Edits to a nanobody designed against a RelE/ParE family toxin

The target is a type II toxin-antitoxin system RelE/ParE family toxin from Burkholderiales.

Target sequence: MHTSGPHITTLKRLPRFERDYKSLSSKLQQAVAAAVADLMKHPIPNSRRLHSLRGHRNPKIFTIDVMSNHAYKISFEIDGETAILRRVATHKHIDDAP

Starting nanobody (VHH), numbered sequentially along the chain: EVQLQASGGGLVQAGGSLRLSCAASRSILSFYVLGWYRQAPGKQRELVASITSNGMIVYPDSVKGRFAISRDNAENTVYLQMNSLKPEDTAVYYCNTEDEDGNDFWGQGTQVTVSS

Structure prediction before any mutation:
């Protein structure tokens, strides 16, 4: 078997993620759902710009972009094949408090 | 304790349809996430559909456009409509709920077998 990134088959969500999602406009909510679905692709599309956040190693925290303008990101942890969704917010908020 | 009862599985020809049901022992409005997972022999369990209390619906590409999750709050039941079934959809299907504290509850599985 040959893989070049995470293979996500299960999703879990922290309560903070659900609160963040609830506060978003309907259009942004749709974009978030599409981004979350892309997490389950193998590989995750390059347009999502998957990367790990500097300074977060136990656990590692990863982000993907929600929209092409890069204004919003989703932060998450990976545990095996589970993505644990942490937050959805502006890139600055994610950088400050992922 | 939450009890989940999944039903509706069976044997179907490729291209066919099935509707799975998952009855909950209490109101499904009290759960953060309602979902369906499947597990084929020798494979990891994988998400096939979820719907959150906030209305976020997620499907992986393998089923997108073919499967639809829905709920009937009056009957405390979650459904998975499966259309255009393929042999690779053969698996045991499980319904799942997640509460606001992050606790998972799982139903007994129902076998879906798609013959070519």
């Amino acid at each position: 078997m040959h893989t070049s990134g995470p293979h996500i088959t299960t999703l879990k969500r922290l309560p903070r993620f659900e609160r963040d999602y609830k506060s978003l406009s309907s259009k942004l909510q749709q974009a978030v759902a599409a981004a979350v679905a892309d997490l389950m692709k193998h590989p995750i599309p390059n347009s999502r710009r998957l990367h790990s956040l500097r300074g977060h190693r136990n656990p590692k925290i990863f982000t993907i972009d929600v929209m092409s303008n890069h204004a919003y990101k989703i932060s998450f942890e990976i545990d095996g094949e589970t993505a644990i969704l942490r937050r959805v917010a502006t890139h600055k908020h994610i950088d400050d408090a992922p | 304790e939450v009890q989940l009862q999944a039903s509706g599985g069976g044997l179907v020809q490729a291209g066919g349809s099935l509707r799975l049901s998952c009855a909950a022992s209490r109101s499904i409005l009290s759960f953060y996430v309602l979902g369906w997972y499947r597990q084929a022999p020798g494979k990891q369990r994988e998400l096939v559909a979820s719907i959150t209390s906030n209305g976020m619906i997620v499907y992986p590409d393998s089923v997108k456009g073919r499967f639809a999750i829905s709920r009937d709050n009056a009957e405390n039941t979650v459904y998975l409509q499966m259309n255009s079934l393929k042999p690779e959809d053969t698996a045991v299907y499980y319904c799942n709920t997640e509460d606001e504290d992050g606790n998972d509850f799982w139903g007994q599985g129902t076998q879906v077998t798609v013959s070519s």

Every structure and outcome described here is a computational prediction, and none has been measured in the laboratory.

The first design carries D104E in CDR3 of the binder, where Asp104 forms a salt bridge with Lys12 on a strand of the target. Relative to the starting design, the predicted result is a setback. The model finds no reliable binding arrangement for the variant, so its contacts cannot be described. Glutamate keeps the negative charge but is longer by a methylene group, which suggests that the reach of the acid matters as well as its charge.

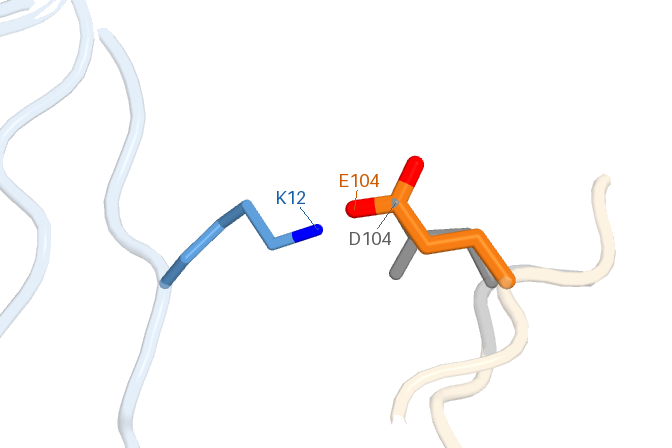
Close-up of D104E near Lys12 of the target, with the old side chain in gray, the new one in orange and the target in blue. Here and below, any dashes link polar atoms that lie close in one sampled model; the discussion ignores those that don't recur across predictions.

The edit V33Q falls in CDR1, where the binder's Val33 rests against Arg13 of the target. Incorporating V33Q is expected to leave affinity about the same. Gln33 forms a hydrogen bond with Arg13, while elsewhere the binder's Glu98 loses its salt bridge to the target's Lys12. The gain and the loss may offset each other, and the starting design remains the best design so far.

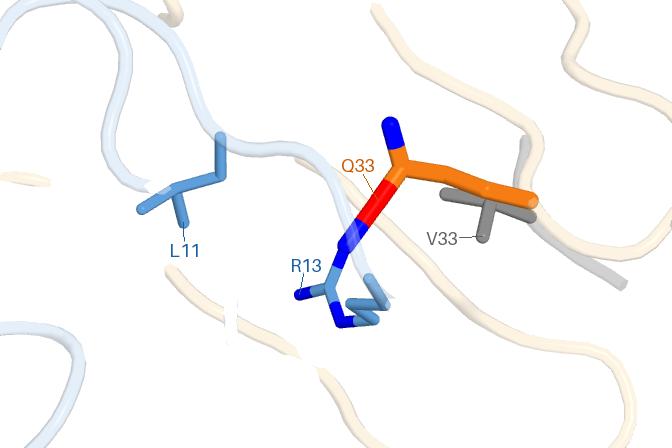
Close-up of V33Q with Leu11 and Arg13 of the target.

In CDR2, V58L replaces a binder valine that lies against Val36 and Ala37 on a target helix. Following V58L, the complex is predicted to show greatly impaired binding. The variant cannot be placed on the target with confidence. Leucine is also hydrophobic, but it is longer and branches farther from the backbone, so the likely problem is its fit against a surface that valine already matches.

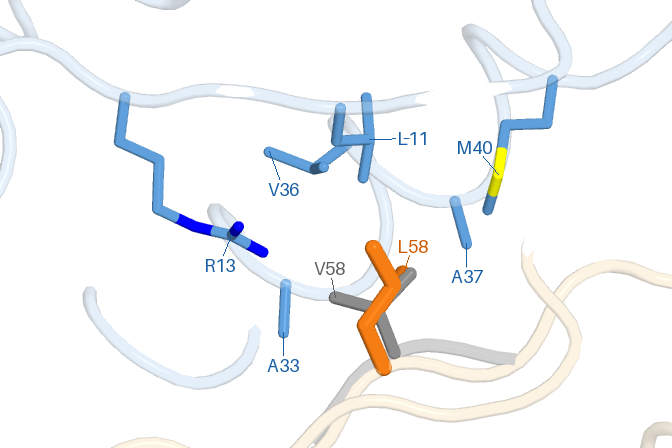
Close-up of V58L, overlaid on the earlier design's pose, with target residues including Leu11, Val36, Ala37 and Met40.

The binder's Thr52, also in CDR2, touches both Arg13 and Glu18 of the target, and T52N exchanges it for asparagine. This edit renders the binder less potent at binding the target in the prediction. No dependable structure of the complex emerges. An amide could in principle hydrogen bond with either charged neighbor, but it extends farther than threonine and may not fit beside them.

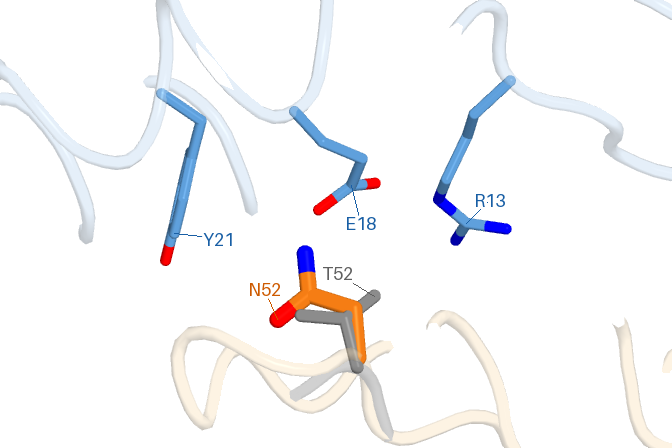
Close-up of T52N, overlaid on the earlier design's pose, with Arg13, Glu18 and Tyr21 of the target.

The edit T52V changes the same threonine, next to the target's Arg13 and Glu18, to valine. The computed outcome is a large setback, and the position of the binder on the target becomes uncertain. Valine has nearly the shape of threonine, with a methyl group in place of the hydroxyl. The comparison suggests that the hydroxyl is valuable in this charged setting, and that asparagine's amide does not substitute for it.

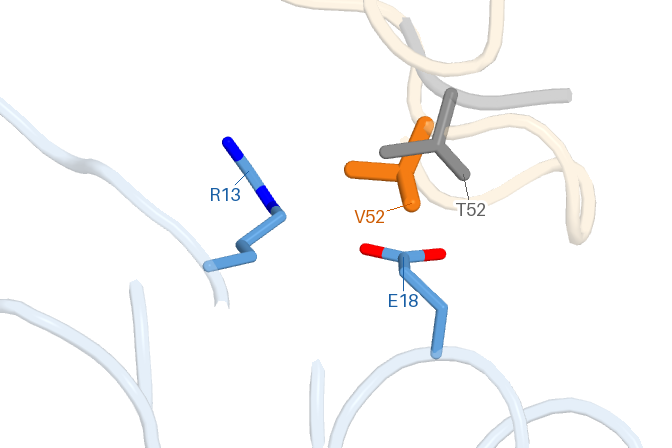
Close-up of T52V, overlaid on the earlier design's pose, with Arg13 and Glu18 of the target.

The edit G55S adds a side chain to the binder's Gly55, a CDR2 residue that only grazes Tyr21 of the target. Incorporating G55S is predicted to reduce affinity. The model does not settle on a binding mode, and so faint an original contact does little to explain the result. Glycine allows backbone angles that are costly for other residues, so serine may disturb the shape of the loop.

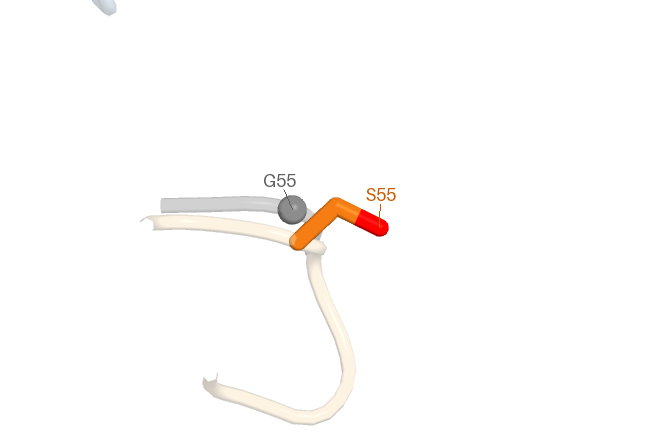
Close-up of G55S, with no target residue near enough to be drawn.

At the base of CDR2, S50K replaces a binder serine that hydrogen bonds with Arg13 of the target. Following S50K, the complex shows impaired binding in the model. There is no trustworthy structure from which to read new contacts. Lysine would put a long, positively charged side chain beside the arginine, making both crowding and repulsion plausible causes.

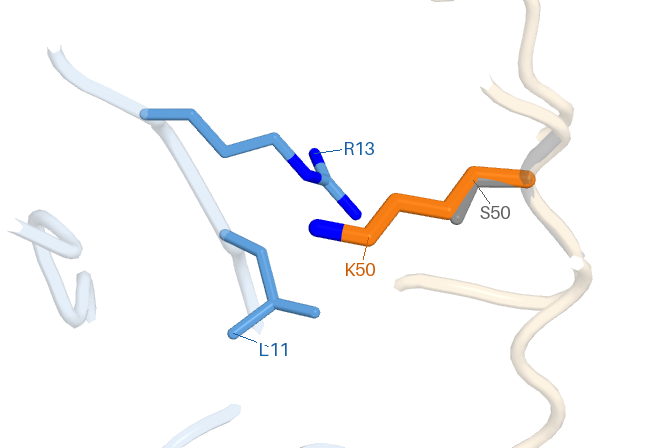
Close-up of S50K, overlaid on the earlier design's pose, with Leu11 and Arg13 of the target.

The edit E100W lies in CDR3, where the binder's Glu100 makes only slight contact with Pro15 of the target. It is predicted to render the binder far less potent at binding the target. No well-defined complex is obtained. The marginal contact does not account for so large a change, although the bulky indole may reshape the loop, and the edit removes a negative charge from a binder facing the target's Lys12 and Arg13.

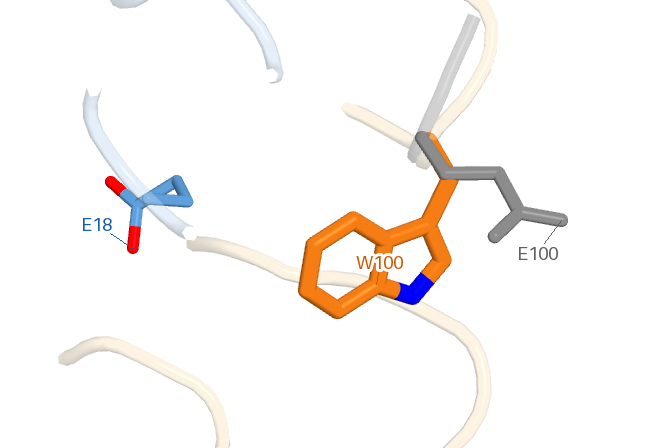
Close-up of E100W, overlaid on the earlier design's pose, with Glu18 of the target.

The binder's Asn54, in CDR2, hydrogen bonds with both the side chain and the backbone of the target's Glu18 and lies against Tyr21 and Lys22. The edit N54D converts its amide to a carboxylate. In summary, N54D is a predicted setback, and the variant has no clear placement on the target. Aspartate preserves the size of asparagine, but its side chain cannot ordinarily donate a hydrogen bond and would probably repel Glu18.

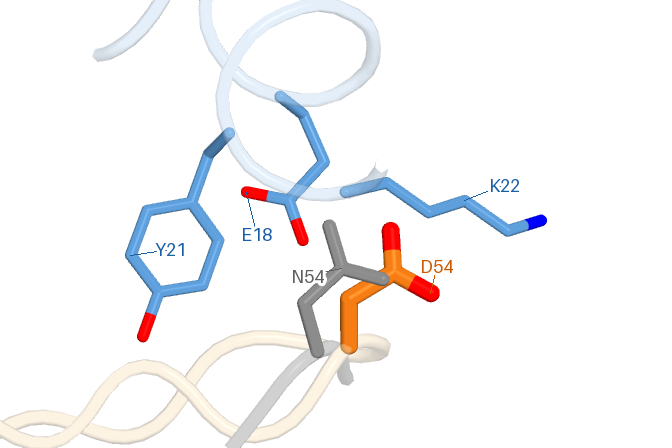
Close-up of N54D with Glu18, Tyr21 and Lys22 of the target.

The edit V33S puts serine in place of the CDR1 valine that rests against the target's Arg13. Incorporating V33S is expected to boost affinity. Ser33 hydrogen bonds with Arg13, and the binder's Glu98 now lies against the target's Lys12 without forming a salt bridge. Glutamine made the same hydrogen bond and lost the same salt bridge with no net benefit, so the advantage probably comes from offering a polar group on a smaller side chain. V33S is carried forward, and this becomes the best design so far.

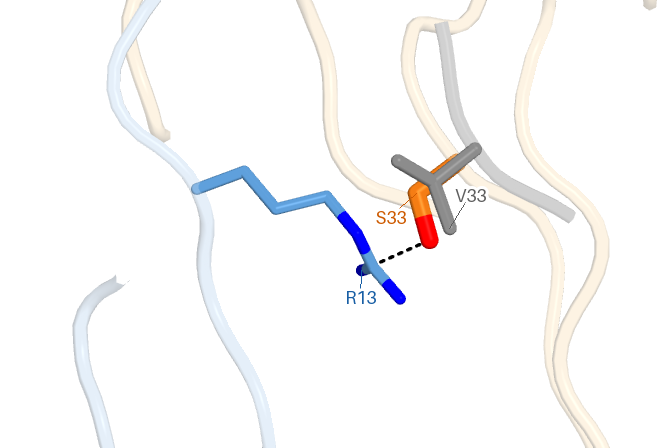
Close-up of V33S with Arg13 of the target.

On this background, N54I replaces the binder asparagine that hydrogen bonds with the target's Glu18 and touches Tyr21 and Lys22. Following N54I, the modelled complex shows severely impaired binding. The prediction yields no credible arrangement of the two chains. Isoleucine might pack against a tyrosine ring, but its side chain offers nothing to Glu18, which again points to hydrogen bond donation as the role of this position.

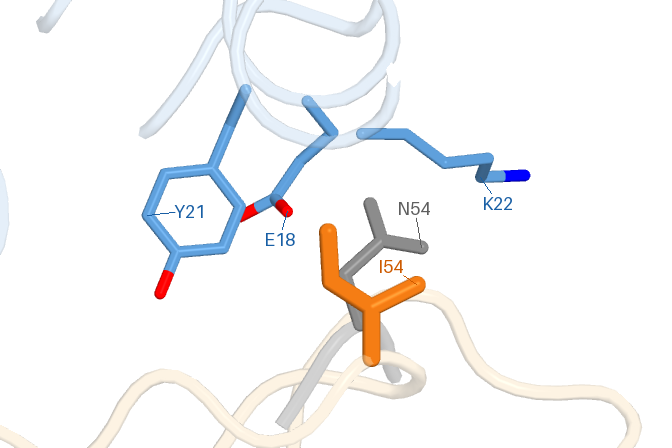
Close-up of N54I with Glu18, Tyr21 and Lys22 of the target.

The edit T52S removes a methyl group from the binder's Thr52, which touches Arg13 and Glu18 of the target. This renders the binder more potent at binding the target, as computed against the V33S design. Ser52 forms a hydrogen bond with Glu18 in place of the threonine's packing contacts. Taken with the asparagine and valine variants, this suggests that the site prefers a hydroxyl with little bulk around it, free to turn toward the glutamate. The best design so far now carries V33S and T52S.

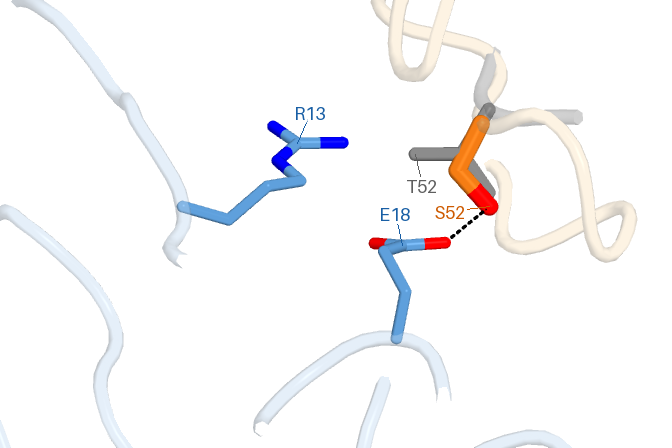
Close-up of T52S with Arg13 and Glu18 of the target.

With N54H, histidine takes the place of the binder's Asn54, which bonds to the side chain and backbone of the target's Glu18 and contacts Tyr21 and Lys22. The predicted outcome is a setback. His54 still hydrogen bonds with the Glu18 side chain and packs against Glu18 and Lys22, but the backbone bond and the Tyr21 contact are gone. Elsewhere, the binder's Gln44 gains a hydrogen bond to the target's Glu81, and its Met56 reaches the target's Arg13. These additions evidently do not compensate, and the ring seems unable to reproduce the geometry of the amide.

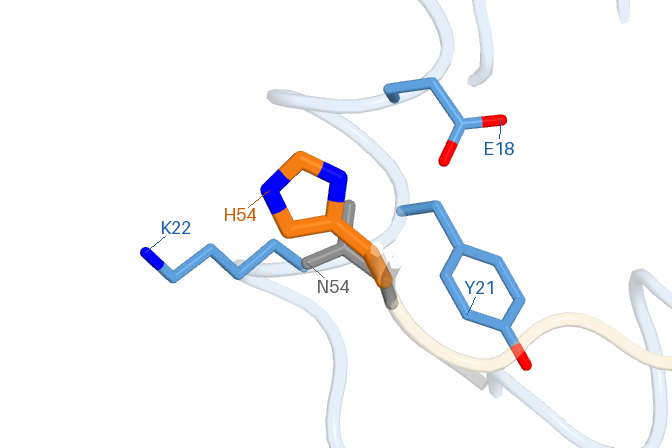
Close-up of N54H with Glu18, Tyr21 and Lys22 of the target.

The edit N54D is next made in the design carrying V33S and T52S, where the binder's Asn54 retains its contacts with Glu18, Tyr21 and Lys22 of the target. Incorporating N54D here is predicted to reduce affinity sharply. As before, the binder cannot be positioned reliably. Repulsion from Glu18 remains the likely cause, and it may cost more now that the binder's Ser52 also bonds to that glutamate.

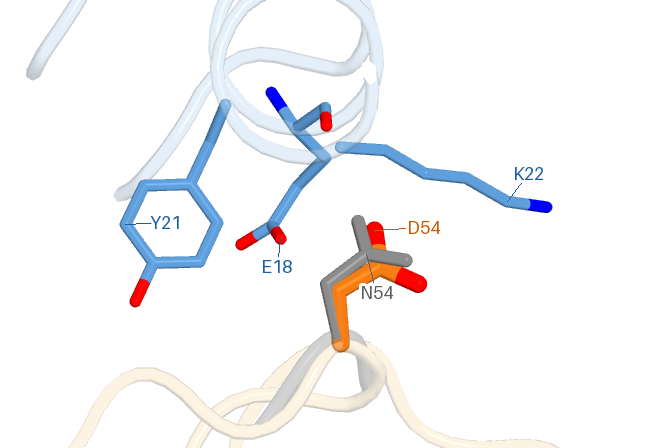
Close-up of N54D in the design carrying V33S and T52S, with Glu18, Tyr21 and Lys22 of the target.

In the best design so far, the binder's Met56 in CDR2 sits against a hydrophobic patch formed by the target's helical residues Phe17, Tyr21 and Ala33. The edit M56L changes it to leucine. Following M56L, predicted binding is essentially unchanged. Leu56 touches the same residues, while the hydrogen bond from the binder's Ser50 to the target's Arg13 is lost. The patch appears to accept either of these similarly sized nonpolar side chains, and methionine is retained.

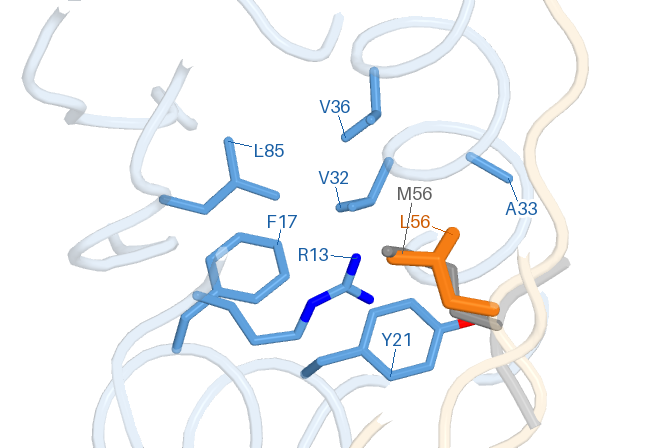
Close-up of M56L with target residues including Phe17, Tyr21, Ala33 and Val36.

The edit S52Y substitutes tyrosine for the binder serine that hydrogen bonds with the target's Glu18. In the model, it renders the binder much less potent at binding the target. No convincing complex is found. Tyrosine has a hydroxyl, but holds it at the far end of a large ring, so the result agrees with a cramped site that needs the hydroxyl close to the backbone.

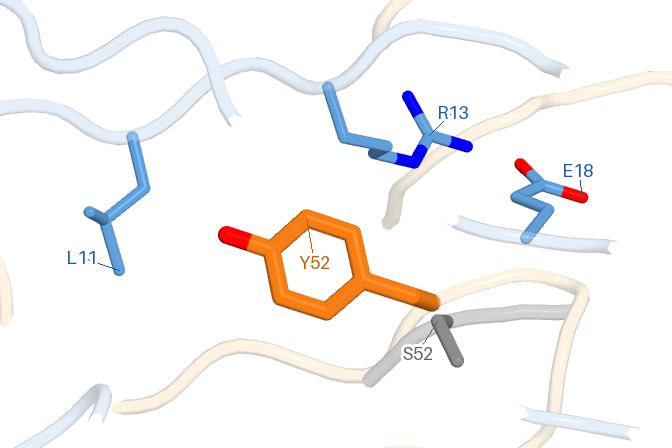
Close-up of S52Y with Leu11, Arg13 and Glu18 of the target.

The edit S30D introduces a negative charge at the binder's Ser30, a CDR1 residue with no consistent contact with the target. In summary, S30D is a neutral change in the prediction. Asp30 likewise makes no lasting contact, which probably explains the tolerance. The bond between the binder's Ser50 and the target's Arg13 again disappears at little apparent cost, and the edit is not kept.

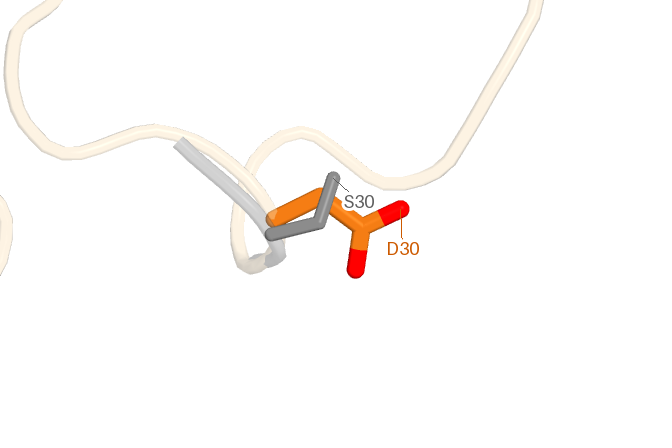
Close-up of S30D, with no target residue near enough to be drawn.

The edit S33R replaces the binder's Ser33, which in the model of the best design so far only brushes Arg13 of the target. Incorporating S33R is expected to reduce affinity greatly, and the way the variant would sit on the target is unresolved. A second arginine beside Arg13 would add both bulk and like charge. This fits the earlier designs at this position, in which small, neutral serine fares better than valine or glutamine.

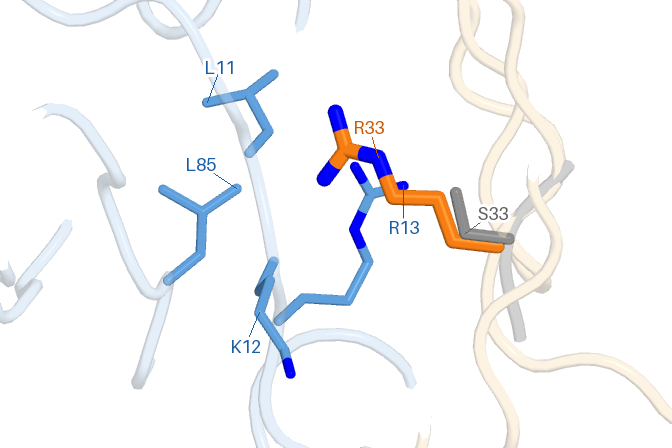
Close-up of S33R, overlaid on the earlier design's pose, with target residues including Leu11, Lys12 and Arg13.

The edit Y32I is in CDR1, where the binder's Tyr32 lies against Pro15 and Glu18 of the target. Following Y32I, the complex is predicted to show greatly improved binding. Ile32 keeps those contacts and also packs against the target's Arg13. Around it, the binder's Ser33 settles against Arg13, the backbone of Asn54 gains a hydrogen bond to Glu18, and Glu98 recovers its salt bridge with Lys12, although the Ser50 bond to Arg13 is lost. The compact aliphatic side chain may let the neighboring loops seat more closely than the aromatic ring does. Y32I is carried forward.

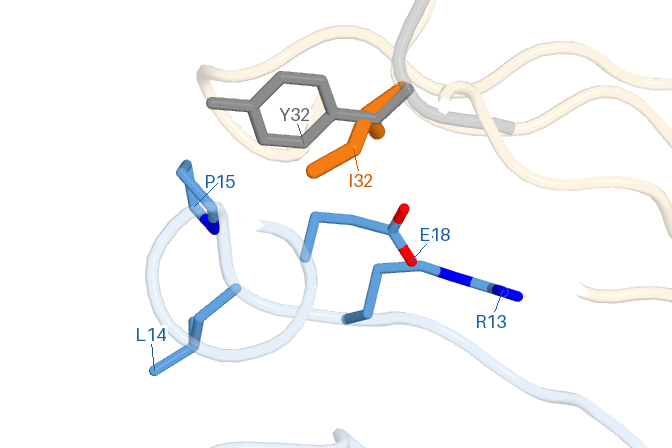
Close-up of Y32I with Arg13, Leu14, Pro15 and Glu18 of the target.

The best design overall combines Y32I, V33S and T52S. It is predicted to bind far better than the starting design, and its interface is modelled with confidence.

Final sequence: EVQLQASGGGLVQAGGSLRLSCAASRSILSFISLGWYRQAPGKQRELVASISSNGMIVYPDSVKGRFAISRDNAENTVYLQMNSLKPEDTAVYYCNTEDEDGNDFWGQGTQVTVSS

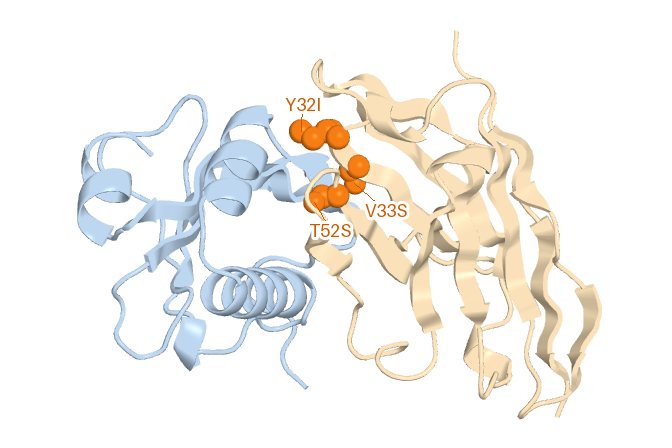
The final complex, with the target in pale blue, the binder in pale orange and the side chains that differ from the start as orange spheres.

The predictions favor a binder that meets the target's Arg13 and Glu18 with compact side chains. For Arg13, this means isoleucine at binder position 32, which also covers Pro15, and serine at position 33. For Glu18, it means neutral hydrogen bond donors in CDR2: serine at 52, the unedited Ser53, and asparagine at 54, which outperforms every replacement tried. Near the target's Lys12 and Arg13, the favored design keeps its CDR3 acids, with Glu98 forming salt bridges to both and Asp104, preferred over glutamate, pairing with Lys12.

The target's hydrophobic surface is best served in these models by methionine or leucine at binder position 56, against Phe17, Tyr21 and Ala33, and by valine at 58, against Leu11, Val36 and Ala37. The binder's framework also takes part, although it is not varied here: Tyr37 and residues 45 to 47 line the target from Thr9 to Leu11, Leu47 and Pro60 touch Met40, and Asp61 pairs with Lys41. The predictions disfavor positive charge at binder positions 33 and 50, an acid or a purely nonpolar side chain at 54, added bulk or loss of the hydroxyl at 52, and the larger residues tried at 55, 58 and 100.